A single aspartate forms the tiny loop between two helices at this site on a DUF423 domain-containing protein from Verrucomicrobiota. That protein is our target, and the binder is a nanobody. Nothing here is measured: every structure and every effect is a prediction.

Target sequence: MQTAHKYRLLGSILAFSAVLLGSFGAHALKQTLSAHDSIQTWETAVRYQMWHALGLILLSLISERQALPKMIGHCFVIGTLLFSGSLYGLALDGPRWLGPITPLGGLCLIAGWALLAYSCVKNKSR

Starting nanobody: QVQLVESGGGMVQPGGSLRLSCAASGFTSHFLESAWVRRAPGKGPEWVSTIYGGGSRIYYADSVKGRFTISRDNAKNTLYLQMNSLKPEDTALYYCARFGYDDALALFGPIDYWGQGTQVTVSS

Predicted starting complex, target first:
């Protein structure tokens, strides 16, 4: 139950900040992002952040009904921070070393979804 | 998949001008940084110029400053290098390099894309 609460909290925080960051990109930061030709990069970061924020909230609900590896939630949180975080930095003309961080985050996100799918199959065999 | 194709090279006399183009092909492409790099015969790669974003920041190597102008056309997704007052030491194979991604491959993040190069020869 404490794990489900943490996922719900983290997912809610990530979803809230995704809405704020999306609003900043469409308004306060719009000229800056246009000057860097990075509006789409920013929007991709916001979109993946929201998807996995919702994923964490879904994990919290599933965890109330069946045991899931903590690694799934870790992958979603760490993967989101690496993937979306690096894209936000790159969209604001950040250093190039953020570039390789993006696919590391993407791999974390893929691993998290793969582990969730495996866990569903394994638990169903009961 | 993003492919970069350079064009506009050729032979020109010292003092002449050429305009290099680098067209990006692919369904959608987003470039955060674009550059020209050249390789003279018998030498390693030499950075020429970089343009960030939609043109917000531009940098040149000292050897070409004042003579070359980098630019980009976002509507055509094309990178340009206007080369004026060419010297024999500008003779090289010029490569287009762009840091970015295709929308279809966004999960893999931005990477460097390179063209095949276009030859510029400056001689009498």
């Amino acid at each position: 139950m404490q794990t489900a609460h943490k996922y719900r909290l983290l997912g809610s925080i990530l979803a809230f900040s995704a809405v704020l960051l999306g609003s900043f990109g469409a308004h306060a930061l719009k000229q800056t992002l246009s000057a860097h030709d990075s509006i789409q990069t920013w929007e991709t970061a916001v979109r993946y952040q929201m998807w996995h924020a919702l994923g964490l909230i879904l994990l919290s609900l599933i965890s109330e009904r069946q045991a899931l590896p903590k690694m799934i939630g870790h992958c979603f949180v760490i993967g989101t921070l690496l993937f979306s975080g690096s894209l936000y930095g790159l969209a604001l003309d950040g250093p190039r070393w953020l570039g390789p961080i993006t696919p590391l985050g993407g791999l974390c996100l893929i691993a998290g979804w793969a582990l969730l799918a495996y866990s569903c199959v394994k638990n169903k065999s009961r | 998949q993003v492919q970069l194709v350079e064009s506009g090279g050729g032979m020109v006399q010292p003092g002449g001008s050429l305009r290099l183009s680098c067209a990006a092909s692919g369904f959608t492409s987003h470039f955060l940084e674009s550059a020209w790099v050249r390789r003279a015969p018998g030498k390693g790669p030499e950075w020429v110029s970089t343009i960030y974003g939609g043109g917000s920041r531009i940098y040149y190597a000292d050897s070409v400053k004042g003579r070359f102008t980098i630019s980009r056309d976002n509507a055509k997704n094309t990178l340009y290098l206007q080369m004026n007052s060419l010297k024999p030491e500008d003779t090289a194979l010029y490569y287009c390099a762009r840091f970015g991604y295709d929308d279809a491959l966004a999960l893999f993040g931005p990477i460097d894309y390179w063209g095949q190069g276009t030859q510029v020869t400056v001689s009498s």

Residues are numbered sequentially along each chain, without an antibody scheme. Each step mutates the working design, the best nanobody so far.

## Step 1: Position 109

Glycine 109 to leucine, in CDR3, is predicted to bind more loosely than the starting design. Leucine adds bulk and restricts the backbone, but neither version can be placed reliably on the target, so no contact explains the loss.

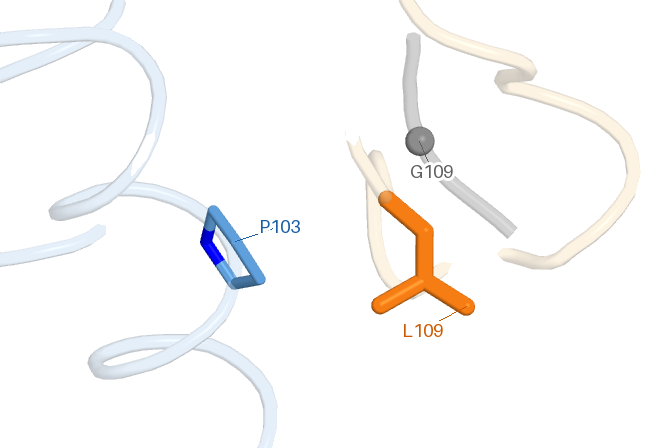
Glycine 109 to leucine near target Pro103, with the old binder laid onto the new pose (old side chain gray, new orange, target residues blue). In every panel, a dashed line is a polar contact in that particular model; the text counts only contacts that most of the models share.

## Step 2: Position 110

Proline 110 to aspartate probably impairs binding, according to the prediction. A rigid, nonpolar ring in CDR3 gives way to a negative charge. With the placement uncertain on both sides, we cannot tell which difference matters.

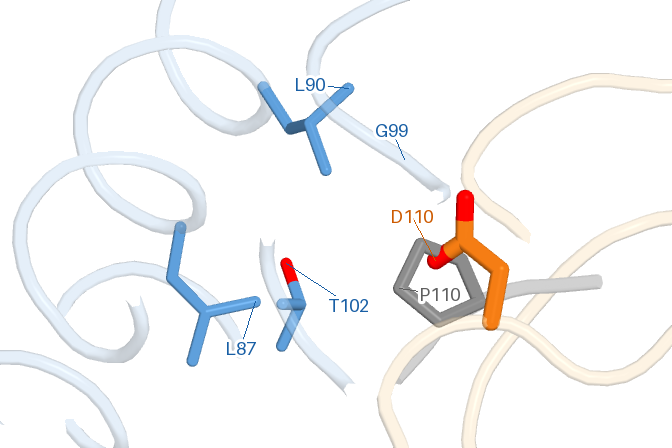
Proline 110 to aspartate, with target Leu87, Leu90, Gly99 and Thr102.

## Step 3: Position 99

After mutating phenylalanine 99 to alanine, the computed affinity is lower. Removing this CDR3 ring may cost useful packing, though there is no dependable interface to check that against.

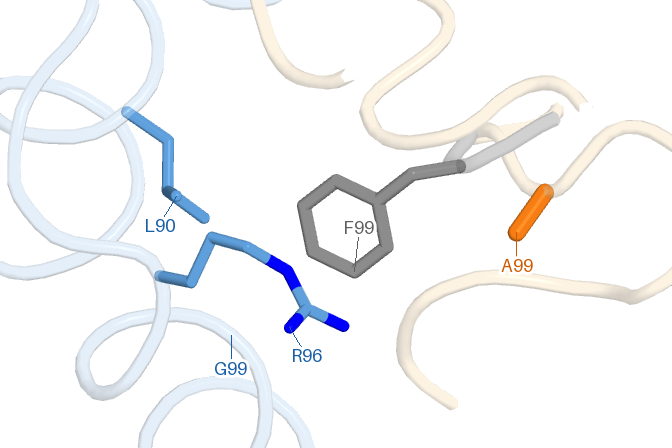
Phenylalanine 99 to alanine, with target Leu90, Arg96 and Gly99.

## Step 4: Position 99 again

Phenylalanine 99 to glutamate is modelled as looser than the working design. A flexible acid is apparently no substitute for the ring either, and the binding geometry remains unresolved.

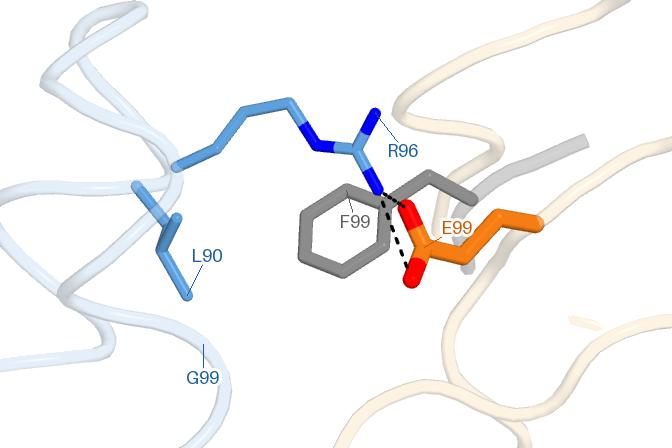
Phenylalanine 99 to glutamate, with target Leu90, Arg96 and Gly99.

## Step 5: Positions 99 and 107

Phenylalanine 99 to alanine together with leucine 107 to proline, both in CDR3, is expected to impair binding. The alanine is already unfavorable alone, and proline does not rescue it. Again, there are no trustworthy contacts to interpret.

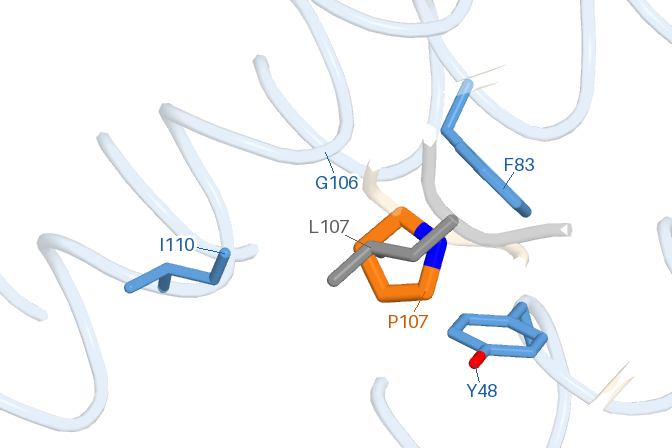
Leucine 107 to proline, with target Tyr48, Phe83, Gly106 and Ile110.

## Step 6: Position 33

After mutating glutamate 33 to aspartate in CDR1, predicted affinity drops. The charge is unchanged but the side chain is one carbon shorter, so reach may matter, although neither complex is reliable enough to say. The starting sequence remains the working design.

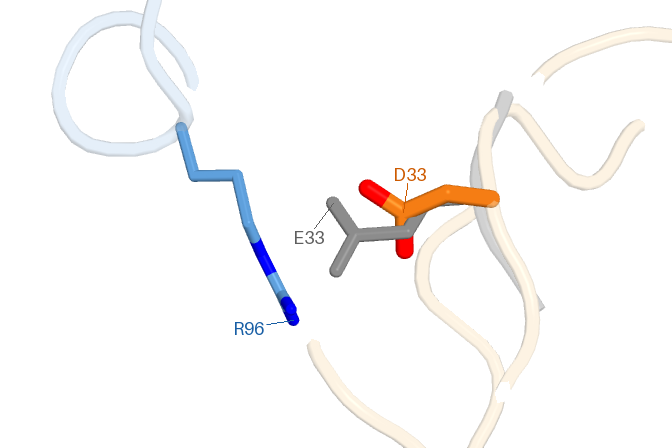
Glutamate 33 to aspartate, with target Arg96.

## Step 7: Position 30

Histidine 30 to aspartate, in CDR1, is predicted to bind far more tightly and joins the working design.

The nanobody now has a well-defined position on the target. Its Asp30 rests against target Asp37, Ser38 and Gln40, and hydrogen-bonds to the backbone of Gln40 and Thr41 and to the Thr41 side chain.

Target Asp37 is the aspartate in the tiny loop, and a helix begins just after it. The first turn of a helix has unpaired backbone NH groups, which a short carboxylate suits well. Capping them plausibly outweighs the repulsion between the two nearby aspartates.

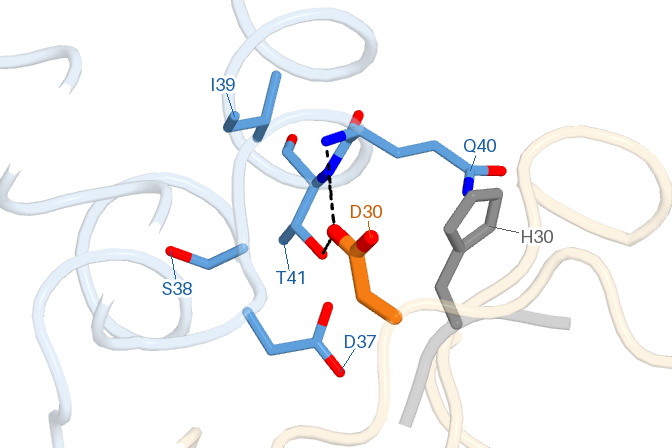
Histidine 30 to aspartate, with target Asp37 through Thr41.

## Step 8: Positions 30 and 107

Aspartate 30 to lysine with leucine 107 to glutamine is expected to impair binding severely. The complex becomes uncertain again.

Lysine cannot accept the hydrogen bonds that binder Asp30 does. Glutamine, meanwhile, puts a polar group where binder Leu107 lies against target Tyr48, Phe83, Gly106 and Ile110, a largely hydrophobic patch. Either mutation, or both, could be responsible.

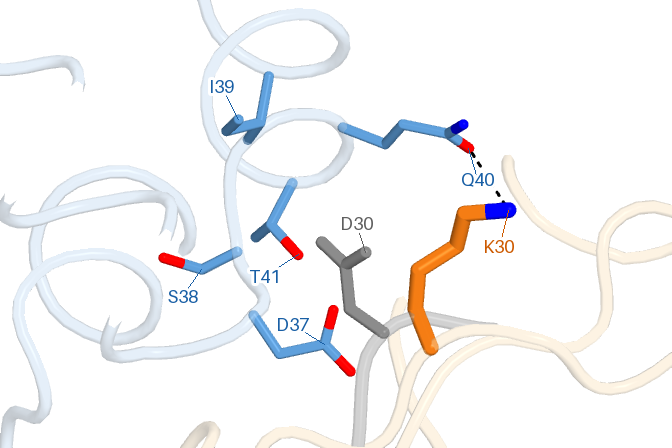
Aspartate 30 to lysine, with target Asp37 through Thr41.

## Step 9: Position 110

After mutating proline 110 to tyrosine, computed affinity is much lower. The proline nestles against target Leu90 and Gly99, whereas tyrosine finds no consistent contact.

Elsewhere, binder Tyr52 gains packing and a hydrogen bond with target Arg96, while binder Glu33 and Phe99 lose their packing against it. Binder Tyr101 trades packing on target Thr41 for a hydrogen bond to the Gly99 backbone. Since aspartate is also unfavorable here, proline's compact, rigid ring may help seat CDR3.

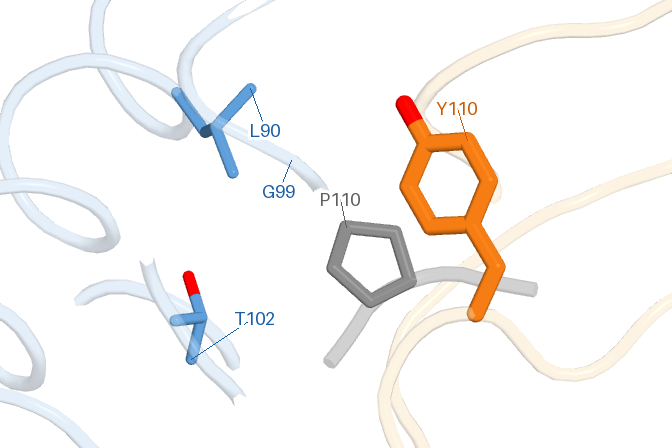
Proline 110 to tyrosine, with target Leu90, Gly99 and Thr102.

## Step 10: Position 29

Serine 29 to glycine is modelled as tighter than the working design and is carried forward. Either residue at this CDR1 position only grazes target Gln40, so contacts do not explain the gain. Glycine's flexibility might help the neighboring binder Asp30 settle against the helix.

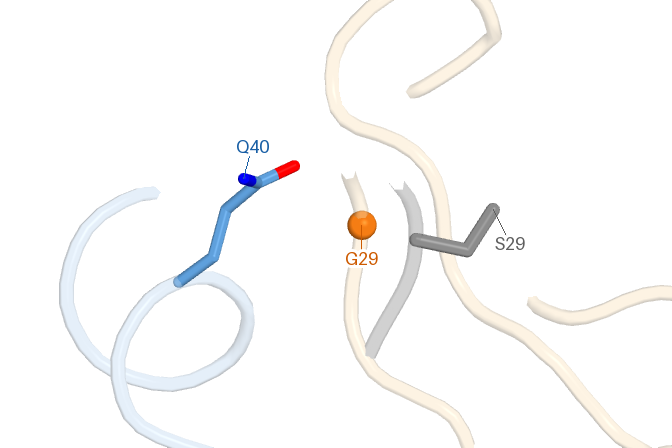
Serine 29 to glycine, with target Gln40.

## Step 11: Positions 99 and 101

Phenylalanine 99 to proline with tyrosine 101 to asparagine is predicted to weaken binding sharply. In the working design, Phe99 leans on target Arg96, and Tyr101 on target Thr41, Thr44 and Leu87. Without these CDR3 rings, the nanobody has no reliable placement. Lost packing is a likely cause, but we cannot divide the blame.

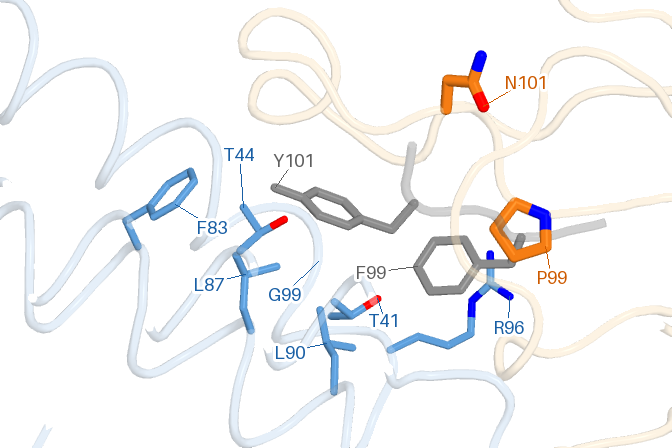
Tyrosine 101 to asparagine and phenylalanine 99 to proline, laid onto the earlier design's pose, with target residues including Thr41, Thr44, Leu87 and Arg96.

## Step 12: Position 99

After mutating phenylalanine 99 to glutamine, expected affinity is lower. Glutamine merely brushes target Arg96, and a new hydrogen bond from binder Ser56 to target Asp93 does not compensate. Alanine, glutamate and glutamine all fall short here, suggesting that the arginine is best met by a broad aromatic face.

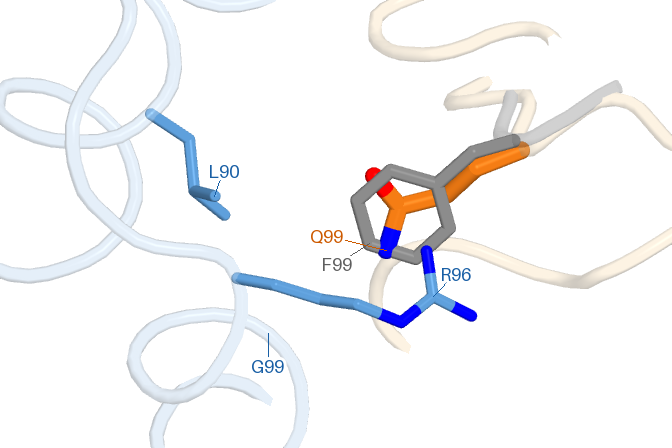
Phenylalanine 99 to glutamine, with target Leu90, Arg96 and Gly99.

## Step 13: Positions 30 and 54

Aspartate 30 to histidine with glycine 54 to asparagine is modelled as far looser than the working design. Histidine hydrogen-bonds to target Gln40 and Thr41 but loses aspartate's bonds to the backbone of Ile39, Gln40 and Thr41.

In CDR2, binder Asn54 keeps glycine's backbone bond with target Ala35, adds a bond to the Ser34 backbone and touches Asp37. However, binder Phe31, Tyr101 and Asp103 lose contacts with target Asp37, Thr44 and Gln40, respectively. Step 7 makes histidine the likely culprit, though asparagine's own effect is unknown.

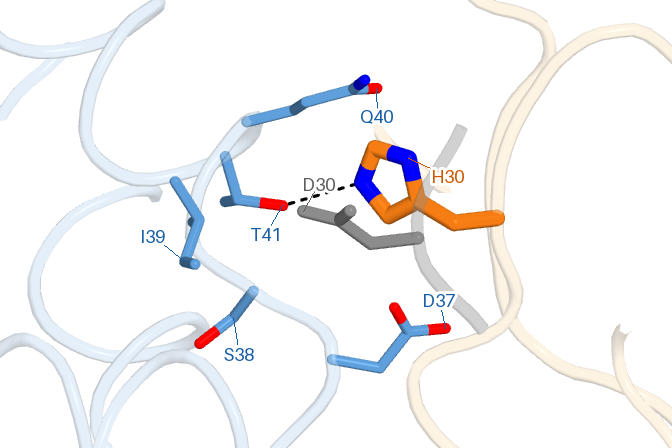
Aspartate 30 to histidine, with target Asp37 through Thr41.

## Step 14: Position 30

Aspartate 30 to glycine is predicted to impair binding. Glycine removes the repulsion with target Asp37, which it scarcely reaches, but gives up the hydrogen bonds to the helix. Binder Leu32 and Ala106 also lose their packing against target Ser38 and Tyr48, respectively. The cap appears to be worth its electrostatic cost.

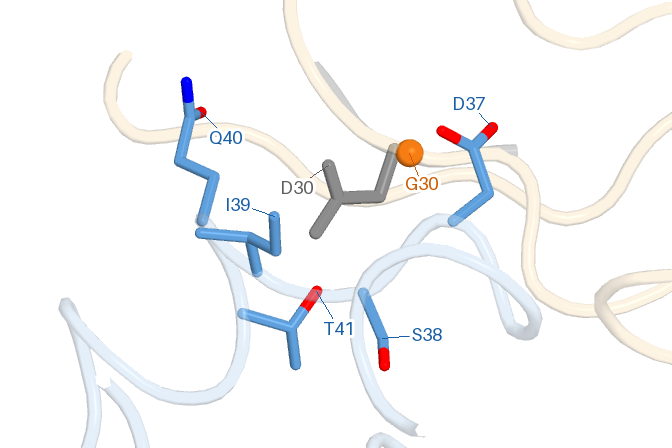
Aspartate 30 to glycine, with target Asp37 through Thr41.

## Step 15: Positions 99 and 101

After mutating phenylalanine 99 to tyrosine and tyrosine 101 to phenylalanine, computed affinity is higher, and both enter the working design.

The rings keep their target partners: Arg96 for position 99, and Thr41, Thr44 and Leu87 for position 101. Binder Ser56 also gains a hydrogen bond to target His36. A hydroxyl may be more comfortable near arginine than near leucine, but neither mutation is tested alone, so the credit goes to the pair.

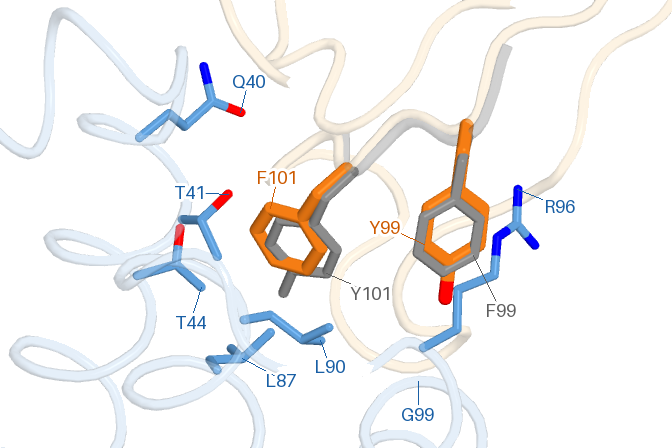
Tyrosine 101 to phenylalanine and phenylalanine 99 to tyrosine, with target residues including Thr41, Thr44, Leu87 and Arg96.

## Step 16: Position 30

Aspartate 30 to serine is predicted to bind more loosely than the working design. Serine touches target Asp37 and hydrogen-bonds to its backbone, but abandons the bonds to Ile39, Gln40 and Thr41. Binder Lys76 loses its packing and salt bridge with target Asp37, and binder Ser56 its bond to target His36. A small hydroxyl seems unable to replace the carboxylate, so aspartate stays.

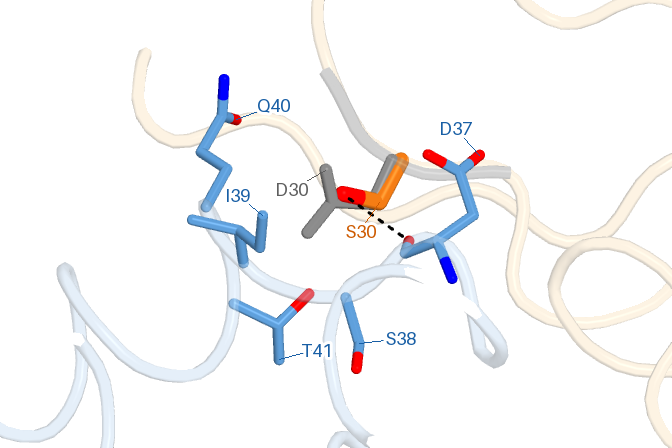
Aspartate 30 to serine, with target Asp37 through Thr41.

## What this target wants

The best design comes from step 15. It carries Gly29, Asp30, Tyr99 and Phe101, has a confidently modelled interface, and is predicted to bind far better than the start.

Final nanobody: QVQLVESGGGMVQPGGSLRLSCAASGFTGDFLESAWVRRAPGKGPEWVSTIYGGGSRIYYADSVKGRFTISRDNAKNTLYLQMNSLKPEDTALYYCARYGFDDALALFGPIDYWGQGTQVTVSS

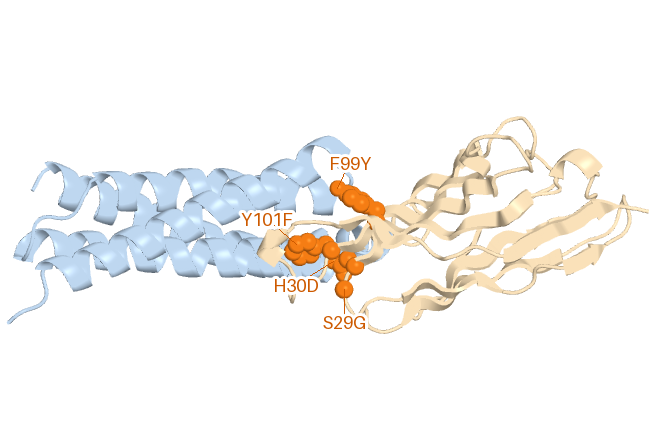
The whole final complex, with the target pale blue, the binder pale orange and side chains that differ from the start as orange spheres.

Above all, the predictions favor aspartate at binder position 30, capping the target helix at Ile39 to Thr41, with glycine beside it at 29. In CDR3 they favor aromatic rings, with Tyr99 against target Arg96 and Phe101 against target Thr41, Thr44 and Leu87. They also favor keeping binder Gly109 and Pro110, the latter against target Leu90 and Gly99. Binder Leu107 covers target Gly106 and Ile110, though it is never varied alone.

Complementary charges complete the modelled interface. Binder Glu33 and Asp112 pair with target Arg96, binder Asp103 with target Arg47, binder Arg57 with target Asp93, and the binder's framework Arg72 and Lys76 with target Asp37. Of these, only Glu33 is varied, and the longer acid is preferred.

The predictions argue against trading the carboxylate at binder position 30 for a neutral or positive side chain, stripping the CDR3 aromatic rings, or putting bulky side chains at 109 or 110.